User: The target is a bacterial gamma carbonic anhydrase family protein: MTLEERLERFLGKEPQIAPSAYVALGATIVGDVFLGPNSSVWPGSILRADINTIRIGESTNIQDGSILHLADDCPTVLGDFVTVGHAAVVHACTVEDEVLIGMHATILDGAVIGKGSTIGAHTLVKAGMRVPPGSLVLGVPGRVVRQVTEEEMCANRVLAEKYVSVAAAHRTRFSSFESD

The starting design is a 75-residue minibinder: MSLHEVYKKIKQKPRPTAEDYAALYAAFLKEAKGDKKKAEEYLRAYLENLESPEEVERLLRETRRAVAEGRAAFN

In silico complex, binder last:
Amino acid sequence: MTLEERLERFLGKEPQIAPSAYVALGATIVGDVFLGPNSSVWPGSILRADINTIRIGESTNIQDGSILHLADDCPTVLGDFVTVGHAAVVHACTVEDEVLIGMHATILDGAVIGKGSTIGAHTLVKAGMRVPPGSLVLGVPGRVVRQVTEEEMCANRVLAEKYVSVAAAHRTRFSSFESD
Amino acid sequence: MSLHEVYKKIKQKPRPTAEDYAALYAAFLKEAKGDKKKAEEYLRAYLENLESPEEVERLLRETRRAVAEGRAAFN
Repeated sequence: MTLEERLERFLGKEPQIAPSAYVALGATIVGDVFLGPNSSVWPGSILRADINTIRIGESTNIQDGSILHLADDCPTVLGDFVTVGHAAVVHACTVEDEVLIGMHATILDGAVIGKGSTIGAHTLVKAGMRVPPGSLVLGVPGRVVRQVTEEEMCANRVLAEKYVSVAAAHRTRFSSFESD
Repeated sequence: MSLHEVYKKIKQKPRPTAEDYAALYAAFLKEAKGDKKKAEEYLRAYLENLESPEEVERLLRETRRAVAEGRAAFN
């Protein structure tokens, strides 16, 4: 597939945003992006699916200033109940359900983050790294330093659910202003 | 046995056996909702973070044998 063919296929496609999803003022969503039910994208975030796809599962939140992009042969796929902390970079990787990506973390091409894992703030997950379910990853370069506790894994889900509620409140607040 | 419980028990062993990894595979299989390919990918990811590539392949072979023979630890 040529670059021109990729741009026509992916950049030219309109984002598919579930009716219950929340996209904040100041977020940028370009190309072949799917946002699942109750997902949210916060101010300053960029989801740019111009040469491949971005898929965001239900109840997943992409916090302020985060950047999602991809590669020719590697889309970006986030599961359900994922939290992408402020100013994170999530590039050409797979993030499974109930993962917490700490603020300012960087996840590189081909990485796979197993269900329920926590990526610490400022952590670099190098290209191709496979993180098993329920792992805590810290550092530059990132490594699995231990398994998360049951409480920590539960807290990831609770945080994502909290963002569903917070996003609903934002939708109500700004929908009222549009009724004029 | 939950994934968390299996992780705890294996962490206490300096040299986990194929039976220990078969128990971990069974816990991963529950996480993967019965998807055997995904459960094996989880086990591979776990081993890759701890062992050399050659050792990962050996342990996977031994674990597959233990699973096929019904030899999981921590029953």

Where does it sit?

Model: It covers a patch made mostly of loops, centred on target P132 and P133. Binder F28, Y42, A45 and Y46 gather around these prolines, while binder E31, K38 and E48 form salt bridges with target K115, E96 and R130, respectively. Every structure and binding outcome here is computed rather than measured.

User: What does H4→P + A45→W do to the binder?

Model: It is predicted to boost binding, and this variant becomes the working design. Where alanine touches target R130 and P132, the broad tryptophan ring also reaches V112 and V131, plausibly burying more nonpolar surface. P4 keeps histidine's contacts with target T149 and E150 and adds M153. Binder L3 now meets target P133 and binder Y7 meets G134, though binder N49 loses its hydrogen bond to the R130 backbone.

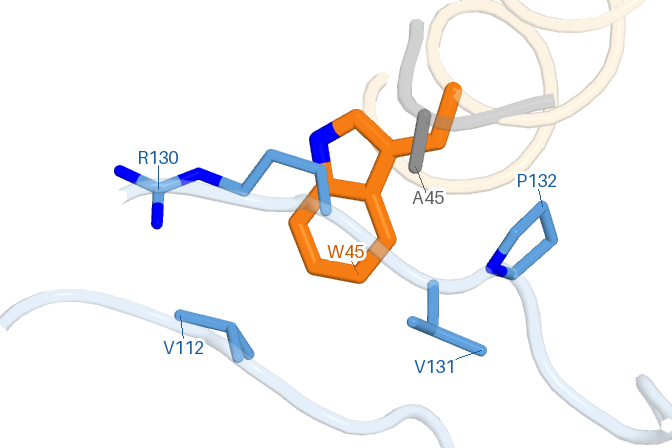
A45→W, with the old side chain gray, the new one orange, and target V112, R130, V131 and P132 blue. The close-ups each come from a single predicted structure, whose polar contacts are dashed; the text counts only contacts that most of the models share.

User: What about Y7→Q + Y46→H?

Model: Computed binding drops sharply. Y7 donates a hydrogen bond to the target P133 backbone and lies against G134 and Q147; glutamine keeps only Q147. H46 still touches target P132, so the contacts point toward position 7, though neither substitution is isolated.

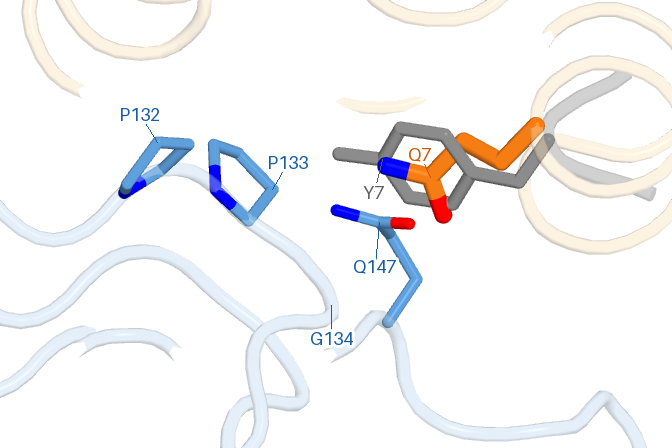
Y7→Q beside target P132, P133, G134 and Q147.

User: And Y7→N + E31→W?

Model: This variant comes out far behind in the prediction, with no reliable placement on the target. Asparagine is probably too short to replace tyrosine, and tryptophan cannot form the salt bridge to target K115.

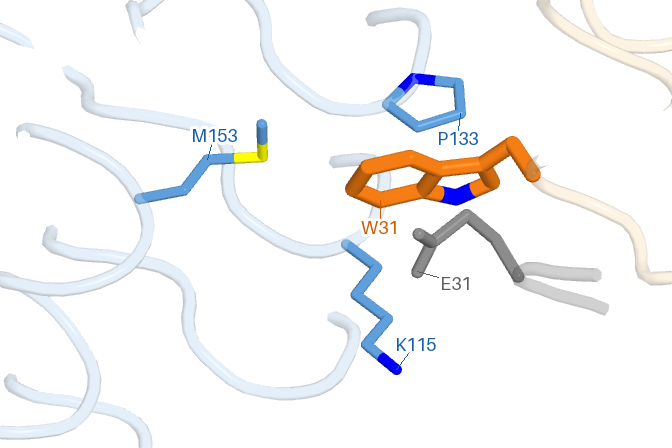
E31→W near target K115, P133 and M153.

User: What happens with W45→A?

Model: Predicted affinity is lower. Alanine gives up target V112 and V131, and the return of binder N49's hydrogen bond does not compensate. This lone reversal shows that tryptophan itself contributes in the prediction.

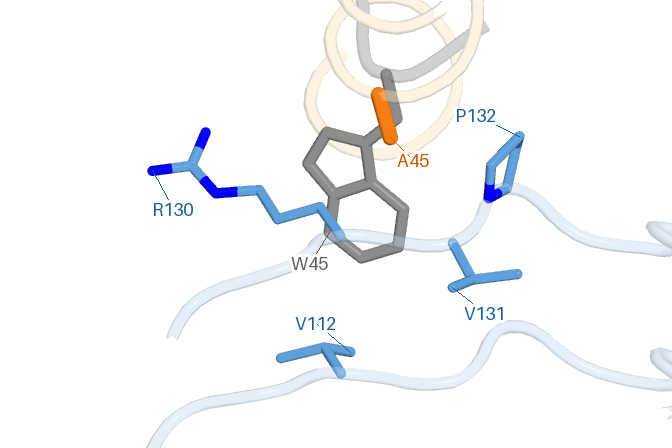
W45→A beside target V112, R130, V131 and P132.

User: How does Y7→L + Y46→F fare?

Model: It is predicted to diminish binding greatly. Leucine retains target Q147 but loses G134 and has no hydroxyl to offer the P133 backbone. F46 still rests on target P132, which suggests that hydrophobic bulk alone is insufficient at position 7, although the missing Y46 hydroxyl could also matter.

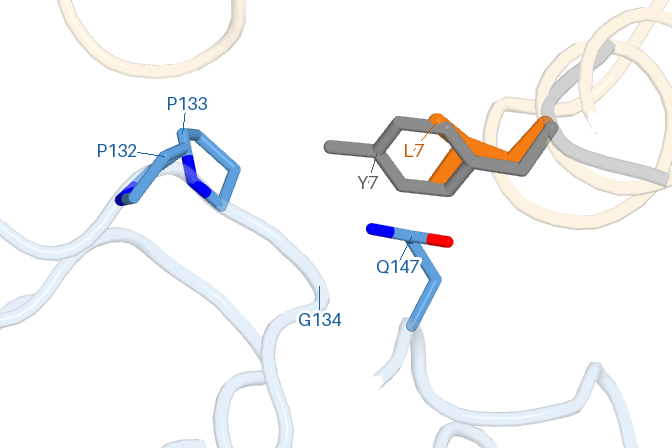
Y7→L with target P132, P133, G134 and Q147.

User: What about L3→Q + E31→K?

Model: Computed binding goes down steeply, and no dependable bound arrangement emerges. Glutamine puts a polar group where leucine meets target P133, and lysine may repel target K115. Either could be responsible.

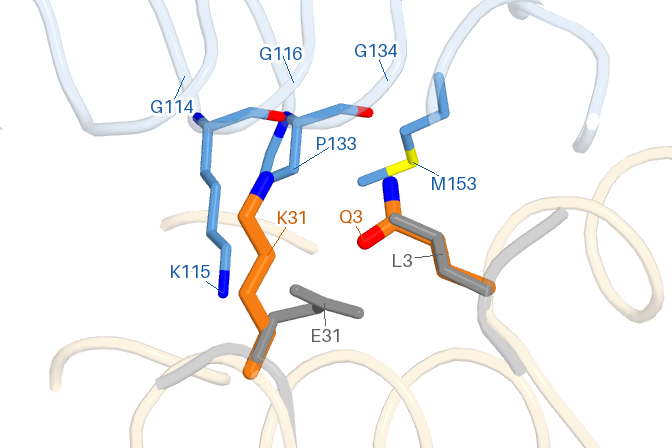
L3→Q + E31→K overlaid on the working design's pose, near target K115, P133, G134 and M153.

User: And E31→S alone?

Model: Predicted affinity is essentially unchanged, and the working design keeps E31. Serine only grazes target K115, so the salt bridge appears dispensable, perhaps because water competes well for those charges.

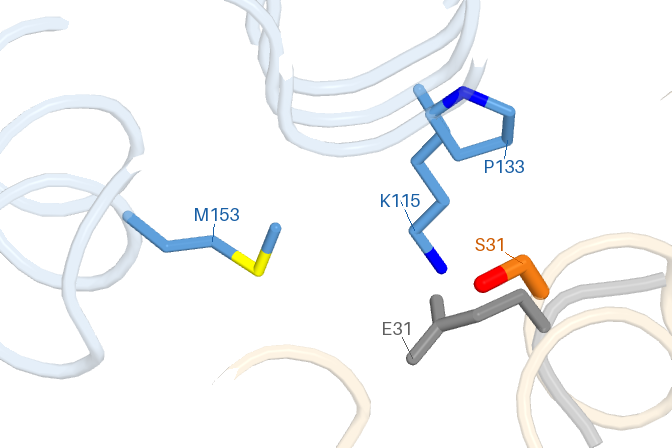
E31→S near target K115, P133 and M153.

User: What does Y7→G + E31→Y do?

Model: It comes out behind in the prediction. Glycine loses the hydrogen bond to target P133 and scarcely reaches Q147. Y31 trades the salt bridge for packing against target K115, P133 and M153, and binder N49 regains its bond to R130. These gains may cushion the loss of Y7.

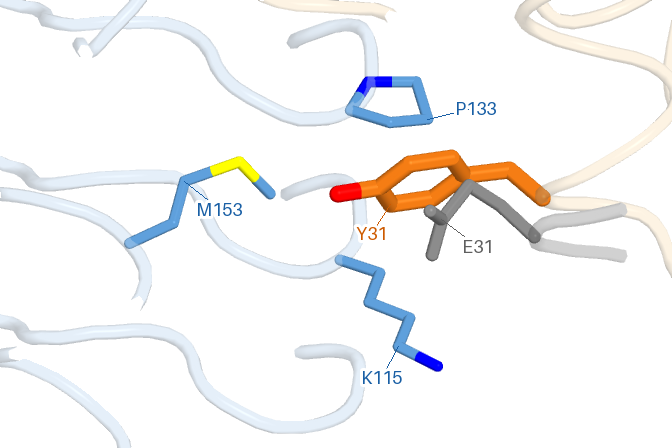
E31→Y beside target K115, P133 and M153.

User: How about L3→F + W45→V?

Model: Predicted affinity is much lower, and the binder's position becomes uncertain. Valine probably cannot cover tryptophan's patch, and phenylalanine may fit poorly beside target P133, but their effects cannot be separated.

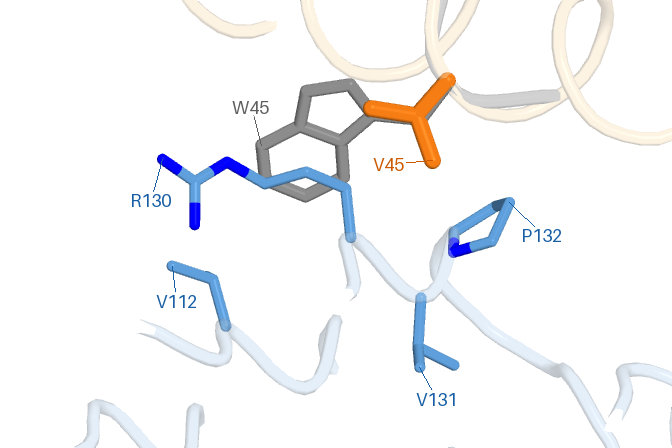
W45→V overlaid on the working design's pose, with target V112, R130, V131 and P132.

User: And W45→L?

Model: Computed binding falls a long way, leaving no trustworthy pose. Leucine is hydrophobic but lacks the flat ring that spans target V112 and R130 through P132, so shape seems to matter. The contacts do not explain why it fares worse than alanine.

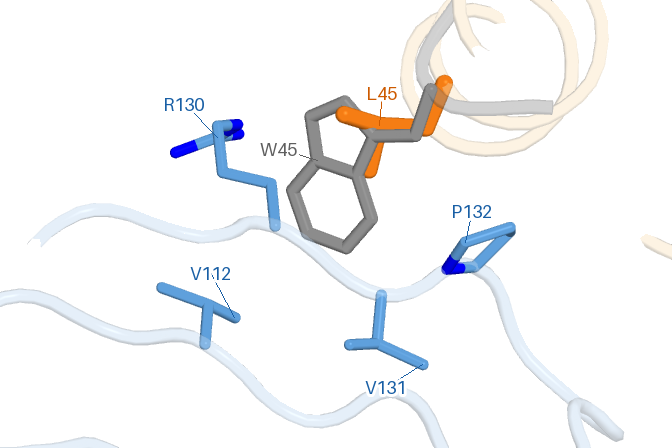
W45→L near target V112, R130, V131 and P132.

User: What comes of E31→D + W45→R?

Model: The pair lands far behind in the prediction, without a settled placement. Arginine would bring positive charge beside target R130 while removing the aromatic surface, and aspartate shortens the reach toward target K115. Since serine is tolerated at 31, position 45 is the likelier cause.

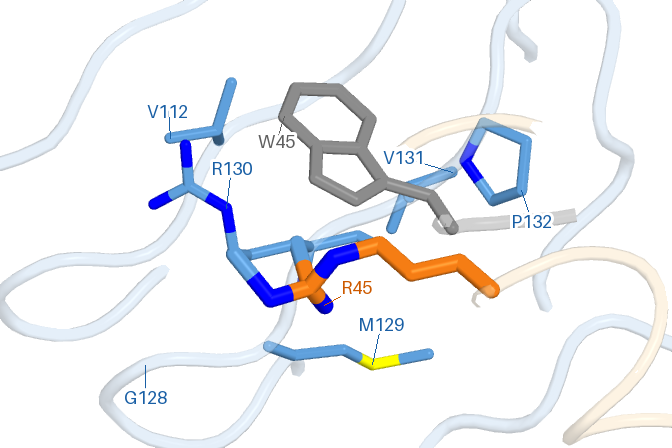
W45→R among target V112, M129, R130, V131 and P132.

User: What about L3→K?

Model: This substitution is predicted to diminish binding severely, and the complex cannot be placed reliably. Leucine gives target P133 a nonpolar partner, whereas lysine would bring a charge there, close to target K115. That mismatch is a plausible cause.

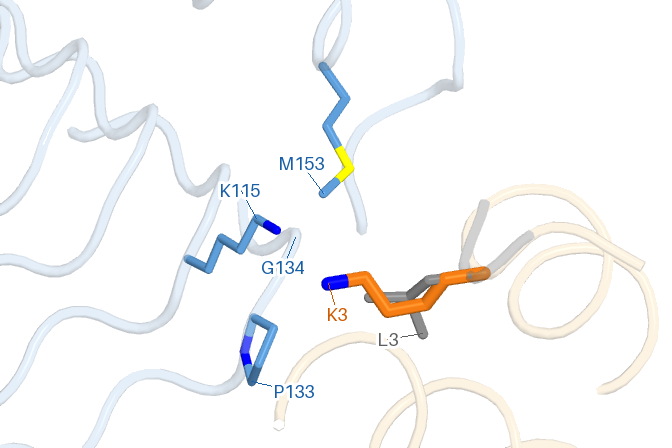
L3→K overlaid on the working design's pose, near target K115, P133, G134 and M153.

User: How does Y7→D fare?

Model: Computed binding goes down. Aspartate hydrogen-bonds to the backbone of target Q147 in place of P133 and loses G134. Binder L3 leaves target P133, and binder P4 leaves E150 and M153, while binder F28, E31 and N49 gain contacts. The first helix seems to sit less snugly without tyrosine.

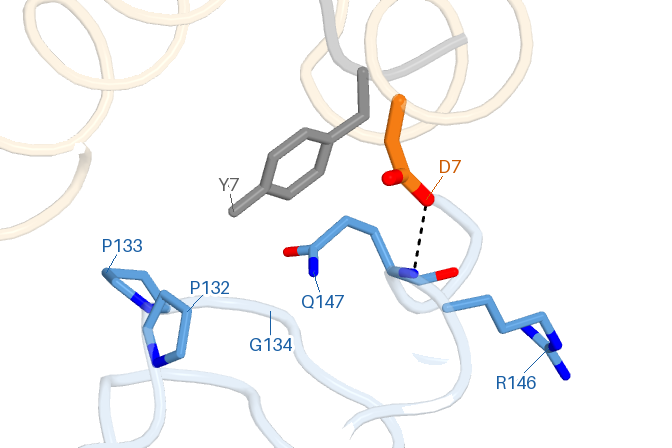
Y7→D beside target P133, G134, R146 and Q147.

User: And Y7→H + N49→S?

Model: Predicted affinity is far lower. Although aromatic, histidine keeps only target Q147, apparently lacking tyrosine's reach to the P133 backbone. Serine loses asparagine's contact with target V144 and finds no lasting replacement. Both losses may count.

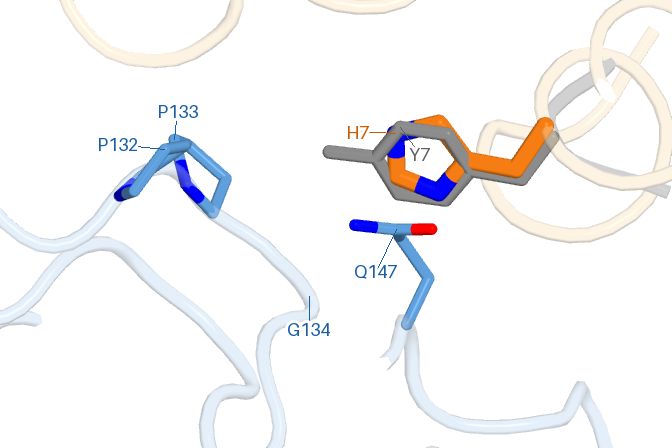
Y7→H with target P132, P133, G134 and Q147.

User: What does N49→H do?

Model: It comes out ahead in the prediction and joins the working design. Histidine keeps target V144, adds P132 and restores the hydrogen bond to the R130 backbone. Its ring can both pack and donate a hydrogen bond, which seems to suit a spot where exposed backbone borders nonpolar side chains.

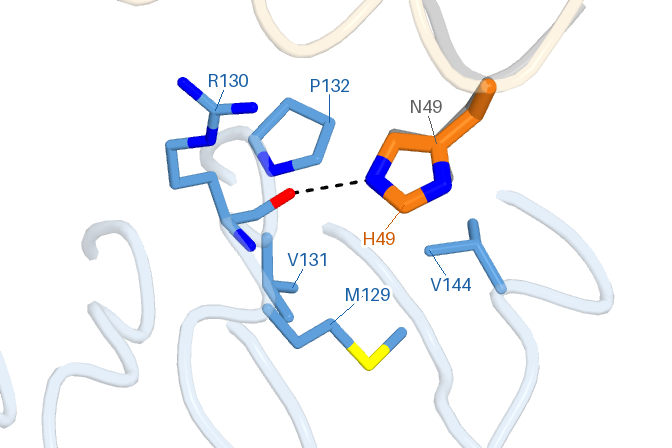
N49→H beside target R130, P132 and V144.

User: What about F28→Y + E31→I?

Model: Computed binding goes up, and both substitutions are carried forward. Y28 touches target P133 as phenylalanine does. I31 replaces the salt bridge with packing against target K115 and P133, plausibly suiting lysine's hydrocarbon stem and the proline ring. Neither substitution is tested alone, so the credit belongs to the pair.

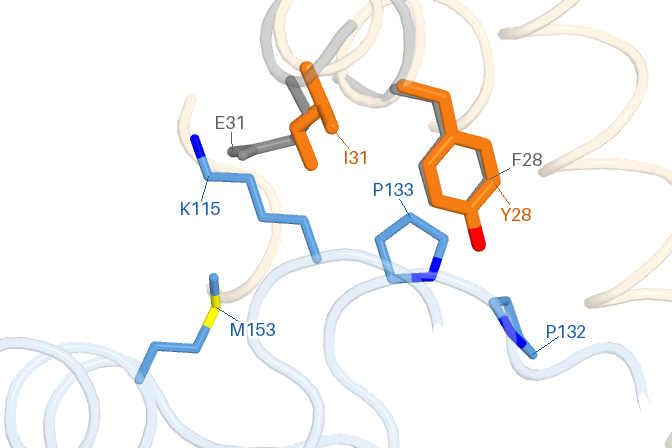
F28→Y + E31→I near target K115, P132, P133 and M153.

User: Which design is best overall?

Model: The one carrying H4→P + F28→Y + E31→I + A45→W + N49→H: MSLPEVYKKIKQKPRPTAEDYAALYAAYLKIAKGDKKKAEEYLRWYLEHLESPEEVERLLRETRRAVAEGRAAFN

Its predicted affinity is far higher than the starting design's, and its interface is modelled with confidence.

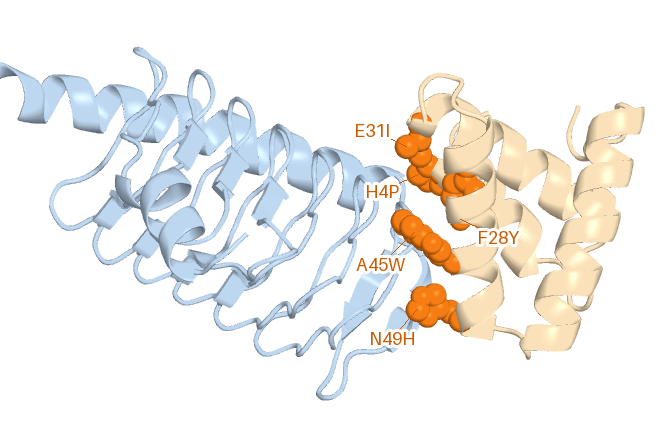
The whole final complex, with the target pale blue, the binder pale orange and side chains that differ from the start as orange spheres.

User: What does this target want from a binder?

Model: The predictions favor nonpolar and aromatic side chains around target P132 and P133, together with hydrogen bonds to the nearby backbone. On the binder, that means tyrosine at 7 to reach the P133 backbone, tryptophan at 45 to cover V112 and R130 through P132, histidine at 49 to bond with the R130 backbone, and leucine at 3 against P133. Position 31 does not appear to need a charge, and isoleucine there is favored together with Y28.

Binder P4 and Y46 add packing, while binder K38 and Y42 engage target E96 and binder S2 hydrogen-bonds to target E150, though their individual contributions are not established.

The predictions disfavor lysine at 3 and alanine or leucine in place of W45, as well as the pairs containing valine or arginine at 45. Every variant that replaces Y7 also has lower predicted affinity, whether the replacement is small, polar, charged, aliphatic or histidine.